Interviewer: The target is the YcgL domain-containing protein CMD83_09455 from Gammaproteobacteria: MSPIVCNVFKGNRKADTYLYVDKREGIARVPPELLGLMGELELALTFVLTPDRTLAREDPAVVVANIETTGYHLQLPPVDEQGQPDR

The starting antibody Fv, numbered sequentially along each chain, is: VH: EVQLVQSGAEVKKPGSSVKVSCKASGGTISDNPMSWVRQAPGQGLEWMGGIRPIFNFINYAQKFQGRVTITADESTSTAYMELSSLRSEDTAVYYCARLVETIGPGGNVIVSWGQGTLVTVSS VL: NFMLTQPHSVSESPGKTVTISCTRSSGSIRDNNLYWYQQRPGSAPTTVIYRYSYRPSGVPDRFSGSIDSSSNSASLTISGLKTEDEADYYCQSYDDSNEAWVFGGGTKLTVL

Here is the predicted structure of the unmutated complex.
């Protein structure tokens, strides 16, 4: 399994929403509608992603699969046990 | 623009630990990167490690692995760097630094440095 | 991983132009954004160039940055040198594989 150098972006129009992409490809396969909803993208993290890499709130294998097949992975805001936004 | 304010100078004995704080004012540190950089007298800048609190992502330079601990307290917007088993070679000014980069229309980069914290290790 | 190599020192007279190089040892200079910092004695570093060639607000336009892919290097150029430009200068980039910042060794600029 080849590692992915992954860029994680935060949009200024969507709180606690993160966009994971392969750094080499960038946002090329991200739907323009999604980019519009996110607004300006801030680079929040660049890291080496493997299916075994522990992530705080995401399944790394799912993130890898989404990036490879679709060109991005979208992390939505977490919710608590009562369905409220976390924090 | 976020300002970074560090704790005051410290004098430490060999074998002890030091914990330097870096408070972000005018913003938060929750999803913003924070790096620690030191500079020994007459020497260059040396990266020690960094933290991204929202991702629980912490990286250390190999040289400091096992001696450095970097943490953050989101409620006070403060990052910490603790260096243990101090030696005279650890005498340096310790800086926190923050780099934020955006892409797209009006993309920009903001780099902020704390004022520095002198740590002197002597017997 | 890679290193960034800078000359140890450079000097030039007031009013003249100086160029400080920053050469990346492996991988492409274009792979990661490159920054230049100025550090005066006793002070924290300040940013004079970001993303290879852009100036933050308040940095005089006599400071400029460039890259040369064929030599795998970046350059900081200071024209119209002033005595206040006497400082240490560092380049910095990010190493993707080590998830780490990389600094050049620093260049002491003397204005004679």
């Amino acid at each position: 399994m080849s590692p992915i150098v992954c860029n994680v972006f935060k949009g200024n129009r969507k709180a606690d929403t993160y966009l994971y992409v392969d750094k080499r490809e960038g946002i090329a396969r991200v739907p323009p509608e999604l980019l519009g909803l996110m607004g300006e993208l801030e680079l929040a993290l660049t890291f080496v992603l493997t299916p075994d890499r522990t992530l705080a709130r995401e399944d790394p294998a799912v993130v890898v699969a989404n990036i490879e097949t679709t060109g991005y992975h979208l992390q939505l805001p977490p919710v608590d046990e009562q369905g409220q936004p976390d924090r | 623009e976020v300002q970074l304010v560090q704790s005051g100078a410290e004098v430490k004995k060999p074998g002890s630990s030091v914990k330097v704080s870096c408070k972000a004012s005018g913003g938060t540190i929750s999803d913003n990167p924070m790096s620690w950089v030191r500079q020994a007298p007459g020497q260059g800048l040396e990266w020690m490690g960094g933290i991204r609190p929202i991702f629980n992502f912490i990286n250390y330079a190999q040289k400091f692995q096992g001696r450095v601990t970097i943490t953050a307290d989101e409620s006070t917007s403060t990052a910490y760097m603790e260096l243990s088993s101090l030696r005279s070679e650890d005498t340096a000014v310790y800086y926190c630094a923050r780099l934020v980069e955006t892409i797209g229309p009006g993309g920009n980069v903001i780099v902020s440095w704390g004022q520095g914290t002198l740590v002197t290790v002597s017997s | 991983n890679f290193m960034l190599t800078q000359p140890h020192s450079v000097s030039e007279s007031p009013g003249k132009t100086v160029t400080i190089s920053c050469t990346r040892s492996s991988g492409s200079i274009r792979d990661n954004n490159l920054y230049w910092y100025q550090q005066r004695p006793g002070s924290a570093p300040t940013t004079v160039i970001y993303r290879y060639s852009y100036r933050p607000s308040g940095v005089p336009d006599r400071f400029s940055g460039s890259i040369d892919s064929s030599s795998n290097s970046a350059s900081l150029t200071i024209s119209g040198l002033k005595t206040e430009d006497e400082a240490d200068y560092y380049c910095q980039s990010y190493d993707d594989s080590n998830e780490a910042w990389v600094f050049g060794g620093g260049t002491k600029l003397t204005v004679l």

Designer: All structures and outcomes here are computed predictions, with no binding measured.

Interviewer: The first trial combines heavy D31E, heavy I103V and light D31N. Heavy D31 forms a salt bridge with target K10, heavy I103 rests against target F9 and L41, and light D31's backbone hydrogen-bonds to target K23. Should I expect a boost in binding?

Designer: No, expect a decline. The variant cannot be placed reliably, so contacts offer no explanation. The start remains the working design.

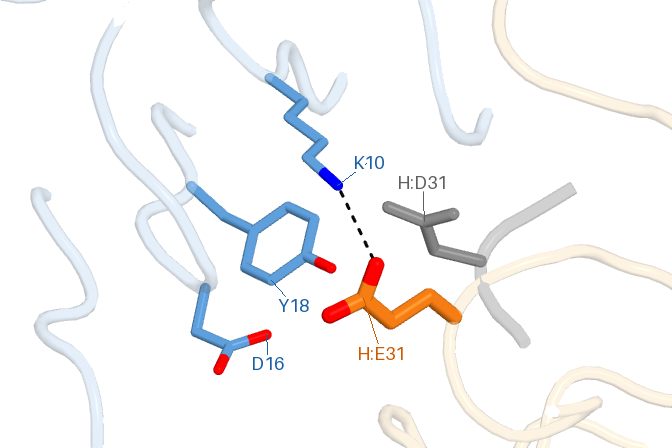
Heavy D31E near target K10, D16 and Y18, with the old side chain gray, the new one orange and target residues blue. Each close-up shows one of several predicted models, with close polar atoms joined by dashes; the text follows the consensus of the predictions, so the two can differ.

Interviewer: Next come heavy N32G, heavy G106D and light Y94N. The heavy residues graze target E42 and E40 respectively, while the tyrosine lies against target T46 and hydrogen-bonds to its backbone. Does this hurt binding?

Designer: Yes, it is predicted to hurt, and the mutations are dropped. Losing the tyrosine's reach may contribute, but the modelled complex is uncertain.

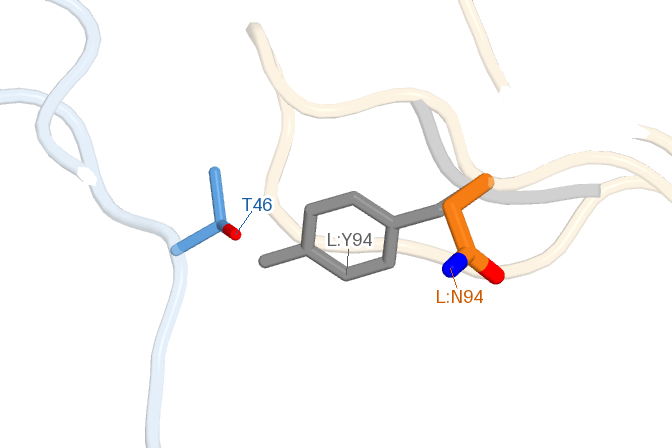
Light Y94N beside target T46.

Interviewer: Heavy I103W and light Y94V alter the contacts with target F9 and L41 and with target T46. Tighter or looser?

Designer: Looser, by prediction, so the working design stands. No dependable arrangement emerges; tryptophan could be too bulky, or valine too short.

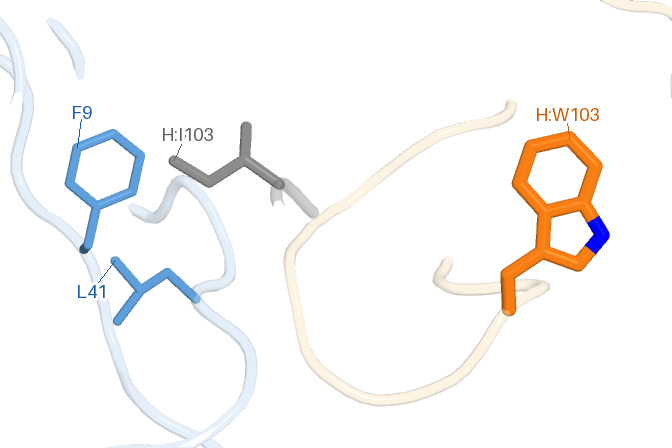
Heavy I103W laid onto the earlier design's pose, with target F9 and L41.

Interviewer: Heavy R52V removes an arginine that touches target L45 and hydrogen-bonds to the backbone of target A44. Characterise its effect.

Designer: Strongly favourable: predicted binding improves greatly, and this becomes the working design. Valine only brushes those residues, but heavy P33 now meets target A44, and heavy D31 touches and hydrogen-bonds to target Y18. A compact side chain probably lets the neighbouring CDR-H1 loop settle against the target's strands, outweighing the lost hydrogen bond.

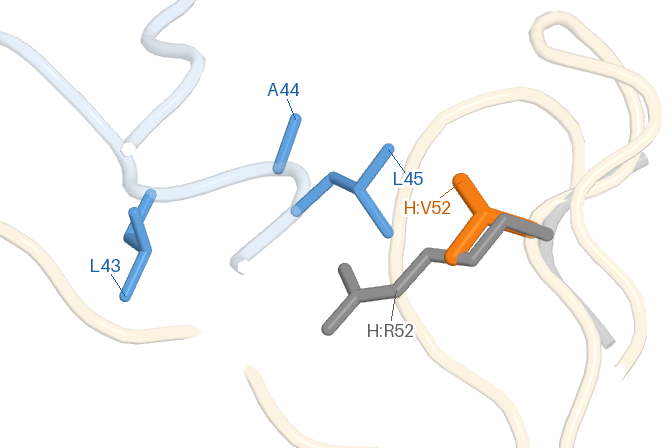
Heavy R52V with target L43, A44 and L45.

Interviewer: Take heavy F57Y with heavy T102R. The phenylalanine sits against target L45 and F47, and the threonine skims target E40, L41 and E42. Is this a better or a worse binder?

Designer: A better one in the prediction, and both mutations carry forward. Tyrosine keeps only target L45, while arginine forms a salt bridge with target E42. Positive charge plausibly suits this acidic stretch, though neither mutation is tested alone.

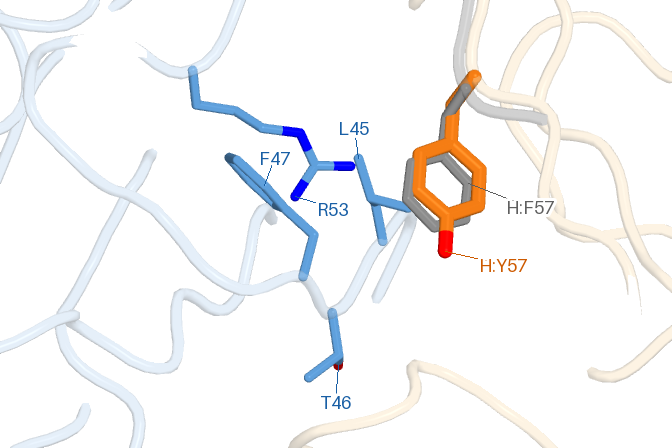
Heavy F57Y with target L45, T46, F47 and R53.

Interviewer: Now heavy P33D, light Y94G and light D96I. The proline touches target A44, the tyrosine holds target T46, and the aspartate meets target V5 and pairs with target K23. Is a boost likely?

Designer: No, expect a steep decline; none is kept. Heavy D33 and light G94 make no stable contact, light I96 retains target V5 without the salt bridge, and heavy N32 loses a hydrogen bond to target K10. Losses on both chains probably add up.

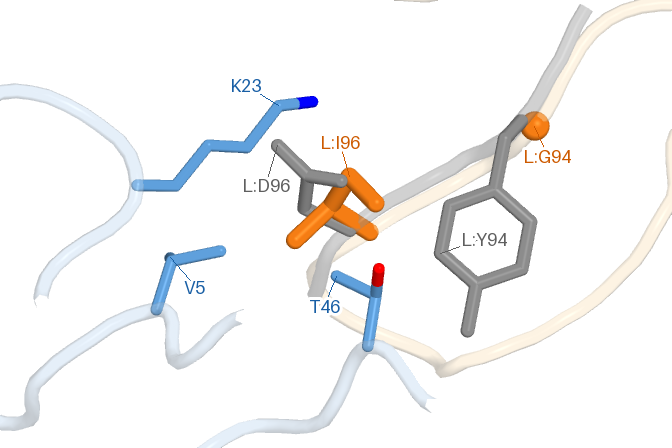
Light D96I and Y94G with target V5, K23 and T46.

Interviewer: Light Y94T changes that tyrosine again, alongside light E99W. The glutamate touches target F47 and V48, hydrogen-bonds to the latter's backbone and pairs with target R53. Do these hurt?

Designer: Yes, predicted binding suffers badly, so both are discarded. Threonine has no steady partner, and tryptophan lies against target L45 and T46 instead. Added packing, including heavy Y57 against target F47, apparently cannot replace the lost polar bonds.

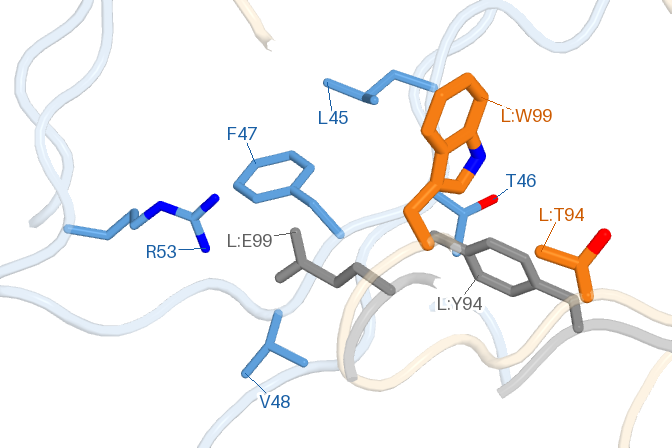
Light E99W and Y94T with target L45, T46, F47, V48 and R53.

Interviewer: Heavy V52R restores arginine where valine brushes target A44 and L45. Heavy F55D replaces a ring nestled among target V8, Y18, A44 and L45. Tighter or looser together?

Designer: Far looser, as modelled, leaving the working design unchanged. The placement is unreliable, but arginine may bring crowding, and aspartate is a poor match for a largely hydrophobic patch.

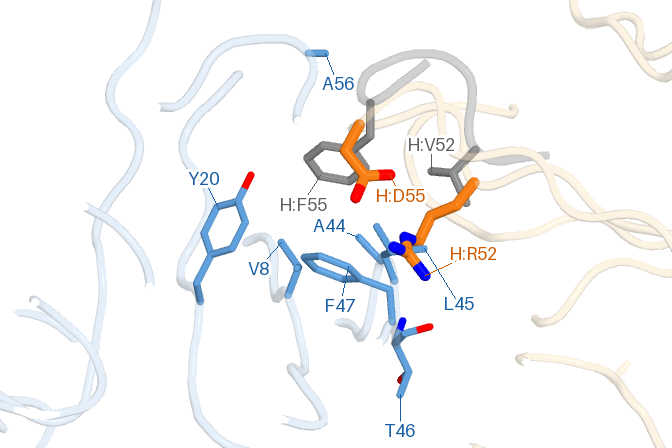
Heavy F55D and V52R laid onto the earlier design's pose, with target residues including V8, A44 and L45.

Interviewer: Consider heavy N56R, V100T and I103A. The original residues touch target A56, target E42, and target F9 and L41, respectively. How would you characterise the effect?

Designer: Favourable: computed binding improves, giving a new working design. Each position keeps its partners, and alanine preserves the backbone hydrogen bond to target L41, which needs no large side chain. Heavy R102 stops resting against target E42. These contacts don't explain the gain.

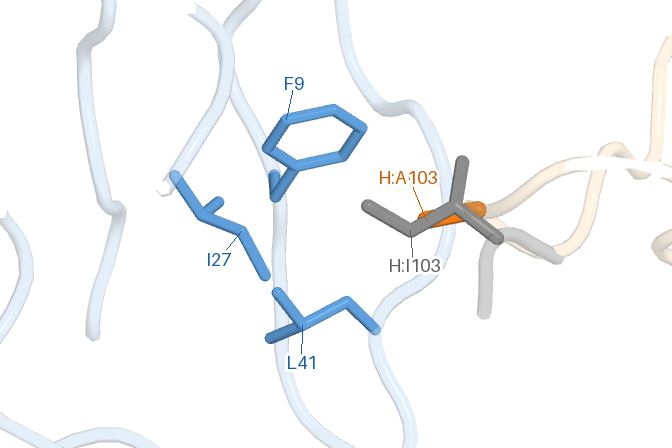
Heavy I103A with target F9, I27 and L41.

Interviewer: Light D96L and E99Y replace the acids paired with target K23 and R53. Better binder or worse?

Designer: Much worse, the prediction says, so the acids stay. The new contacts are uncertain, but neither replacement can form a salt bridge, which suggests that charge pairing matters here.

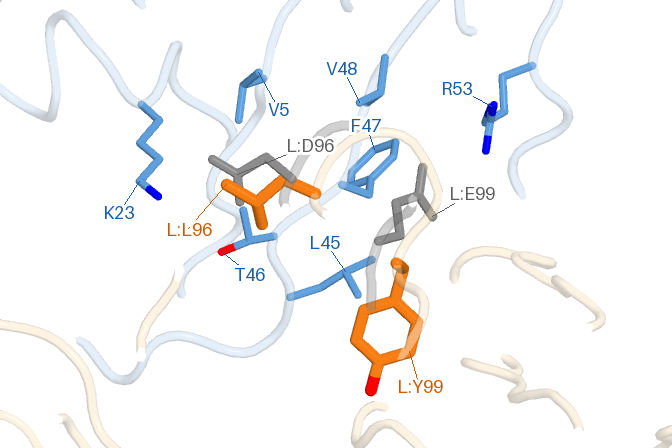
Light D96L and E99Y with target residues including V5, K23, V48 and R53.

Interviewer: Heavy V52M alone lengthens the side chain that lightly touches target A44 and L45. Should I expect a boost?

Designer: No, expect a large drop; valine stays. Methionine presses against target A44, but heavy P33 loses that residue and heavy D31 loses target Y18. Despite new hydrogen bonds elsewhere, the contacts that arrived with valine disappear, supporting the idea that a long side chain props CDR-H1 away.

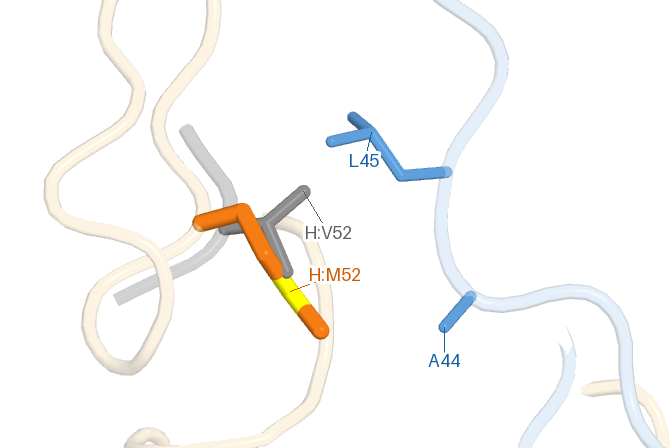
Heavy V52M with target A44 and L45.

Interviewer: Heavy Y57W enlarges the ring against target L45, and light D31N neutralises a residue just within reach of target K23. Does the pair hurt binding?

Designer: Yes, it hurts in the prediction and is not retained. Tryptophan keeps target L45, and the asparagine's backbone hydrogen-bonds to target K23, but light E99 loses its packing with target V48. The larger ring might disturb its surroundings, though either mutation could be responsible.

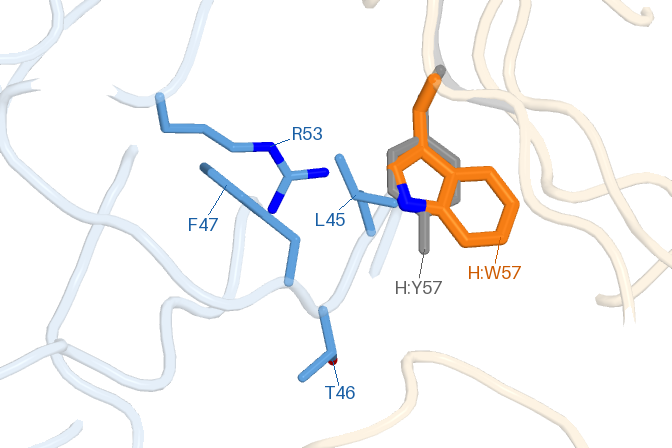
Heavy Y57W with target L45, T46, F47 and R53.

Interviewer: Next are heavy N32F, heavy F55I and light E99M. The asparagine hydrogen-bonds to target K10 and E42, heavy F55 covers the patch around target V8, and the glutamate holds target F47, V48 and R53. Tighter or looser?

Designer: Much looser is the expectation, so the working design holds. There is no trustworthy structure, but removing polar partners along with the ring at heavy 55 is a plausible cause.

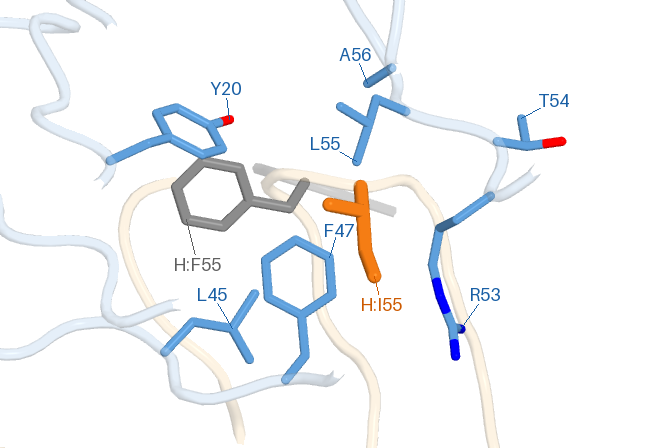
Heavy F55I with target residues including Y20, L45, F47 and A56.

Interviewer: Heavy N32W, heavy V52I and light E99D alter that same asparagine and glutamate, plus the valine beside target A44 and L45. Characterise the result.

Designer: Very unfavourable: predicted binding falls sharply, and nothing carries forward. The geometry is unresolved. Aspartate keeps the charge but may lack the reach, while the larger heavy residues may crowd the interface.

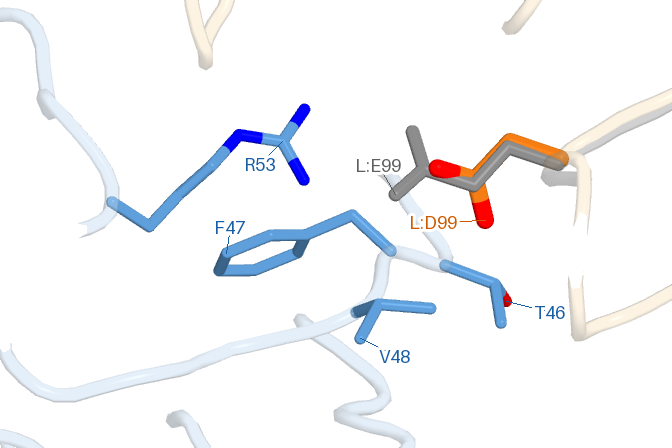
Light E99D laid onto the earlier design's pose, with target T46, F47, V48 and R53.

Interviewer: Heavy N32F and F55S revisit the bonds to target K10 and E42 and the hydrophobic patch. With them, heavy E101A changes a residue that touches target L43 and pairs with it backbone to backbone. Better or worse?

Designer: Far worse, by prediction, so these are dropped too. The binding arrangement is unclear. Alanine can still make backbone bonds, so changed side-chain contacts seem the likelier cause.

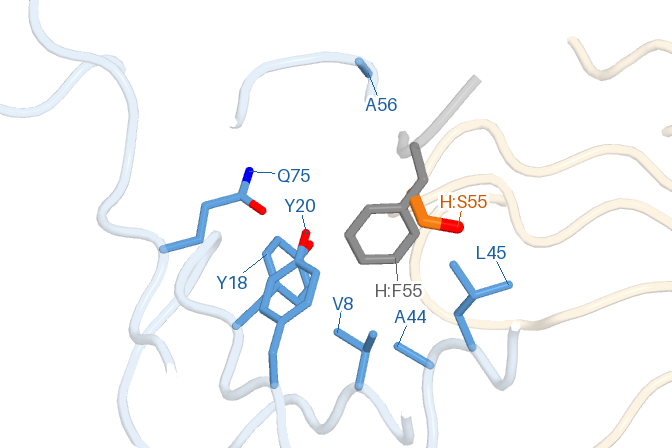
Heavy F55S laid onto the earlier design's pose, with target residues including V8, Y18, A44 and L45.

Interviewer: Which design ranks best overall?

Designer: The one with heavy R52V, N56R, F57Y, V100T, T102R and I103A and an unchanged light chain, predicted to bind far better than the start: VH: EVQLVQSGAEVKKPGSSVKVSCKASGGTISDNPMSWVRQAPGQGLEWMGGIVPIFRYINYAQKFQGRVTITADESTSTAYMELSSLRSEDTAVYYCARLTERAGPGGNVIVSWGQGTLVTVSS VL: NFMLTQPHSVSESPGKTVTISCTRSSGSIRDNNLYWYQQRPGSAPTTVIYRYSYRPSGVPDRFSGSIDSSSNSASLTISGLKTEDEADYYCQSYDDSNEAWVFGGGTKLTVL

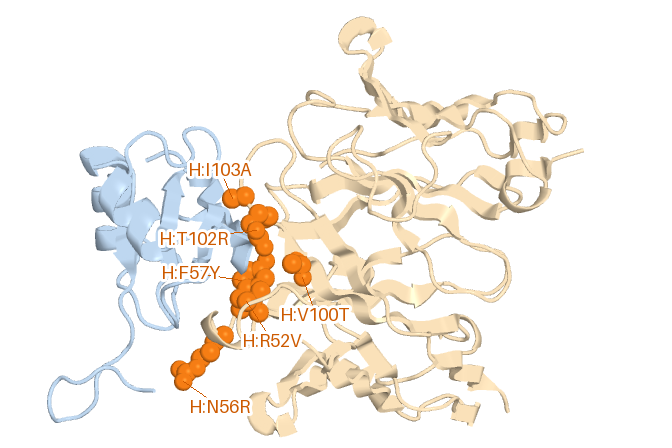
The whole final complex, target pale blue and binder pale orange, with side chains that differ from the start as orange spheres.

Interviewer: What does this target want from a binder?

Designer: The predictions favour an aromatic ring at heavy 55 over target V8, Y18, A44 and L45, with a compact valine nearby at heavy 52. Heavy E101 and A103 pair through their backbones with target L43 and L41, and alanine suffices at heavy 103.

Around that core, they favour complementary polar groups: heavy D31 with target K10 and Y18, heavy N32 with target K10 and E42, heavy R102 with target E40 in the final model, and light D96 and E99 with target K23 and R53.

Avoid long side chains at heavy 52, the only position changed in isolation. Combined mutations also argue, less conclusively, against bulky rings at heavy 32, losing the rings at heavy 55 or light 94, and replacing the acids at light 96 and 99.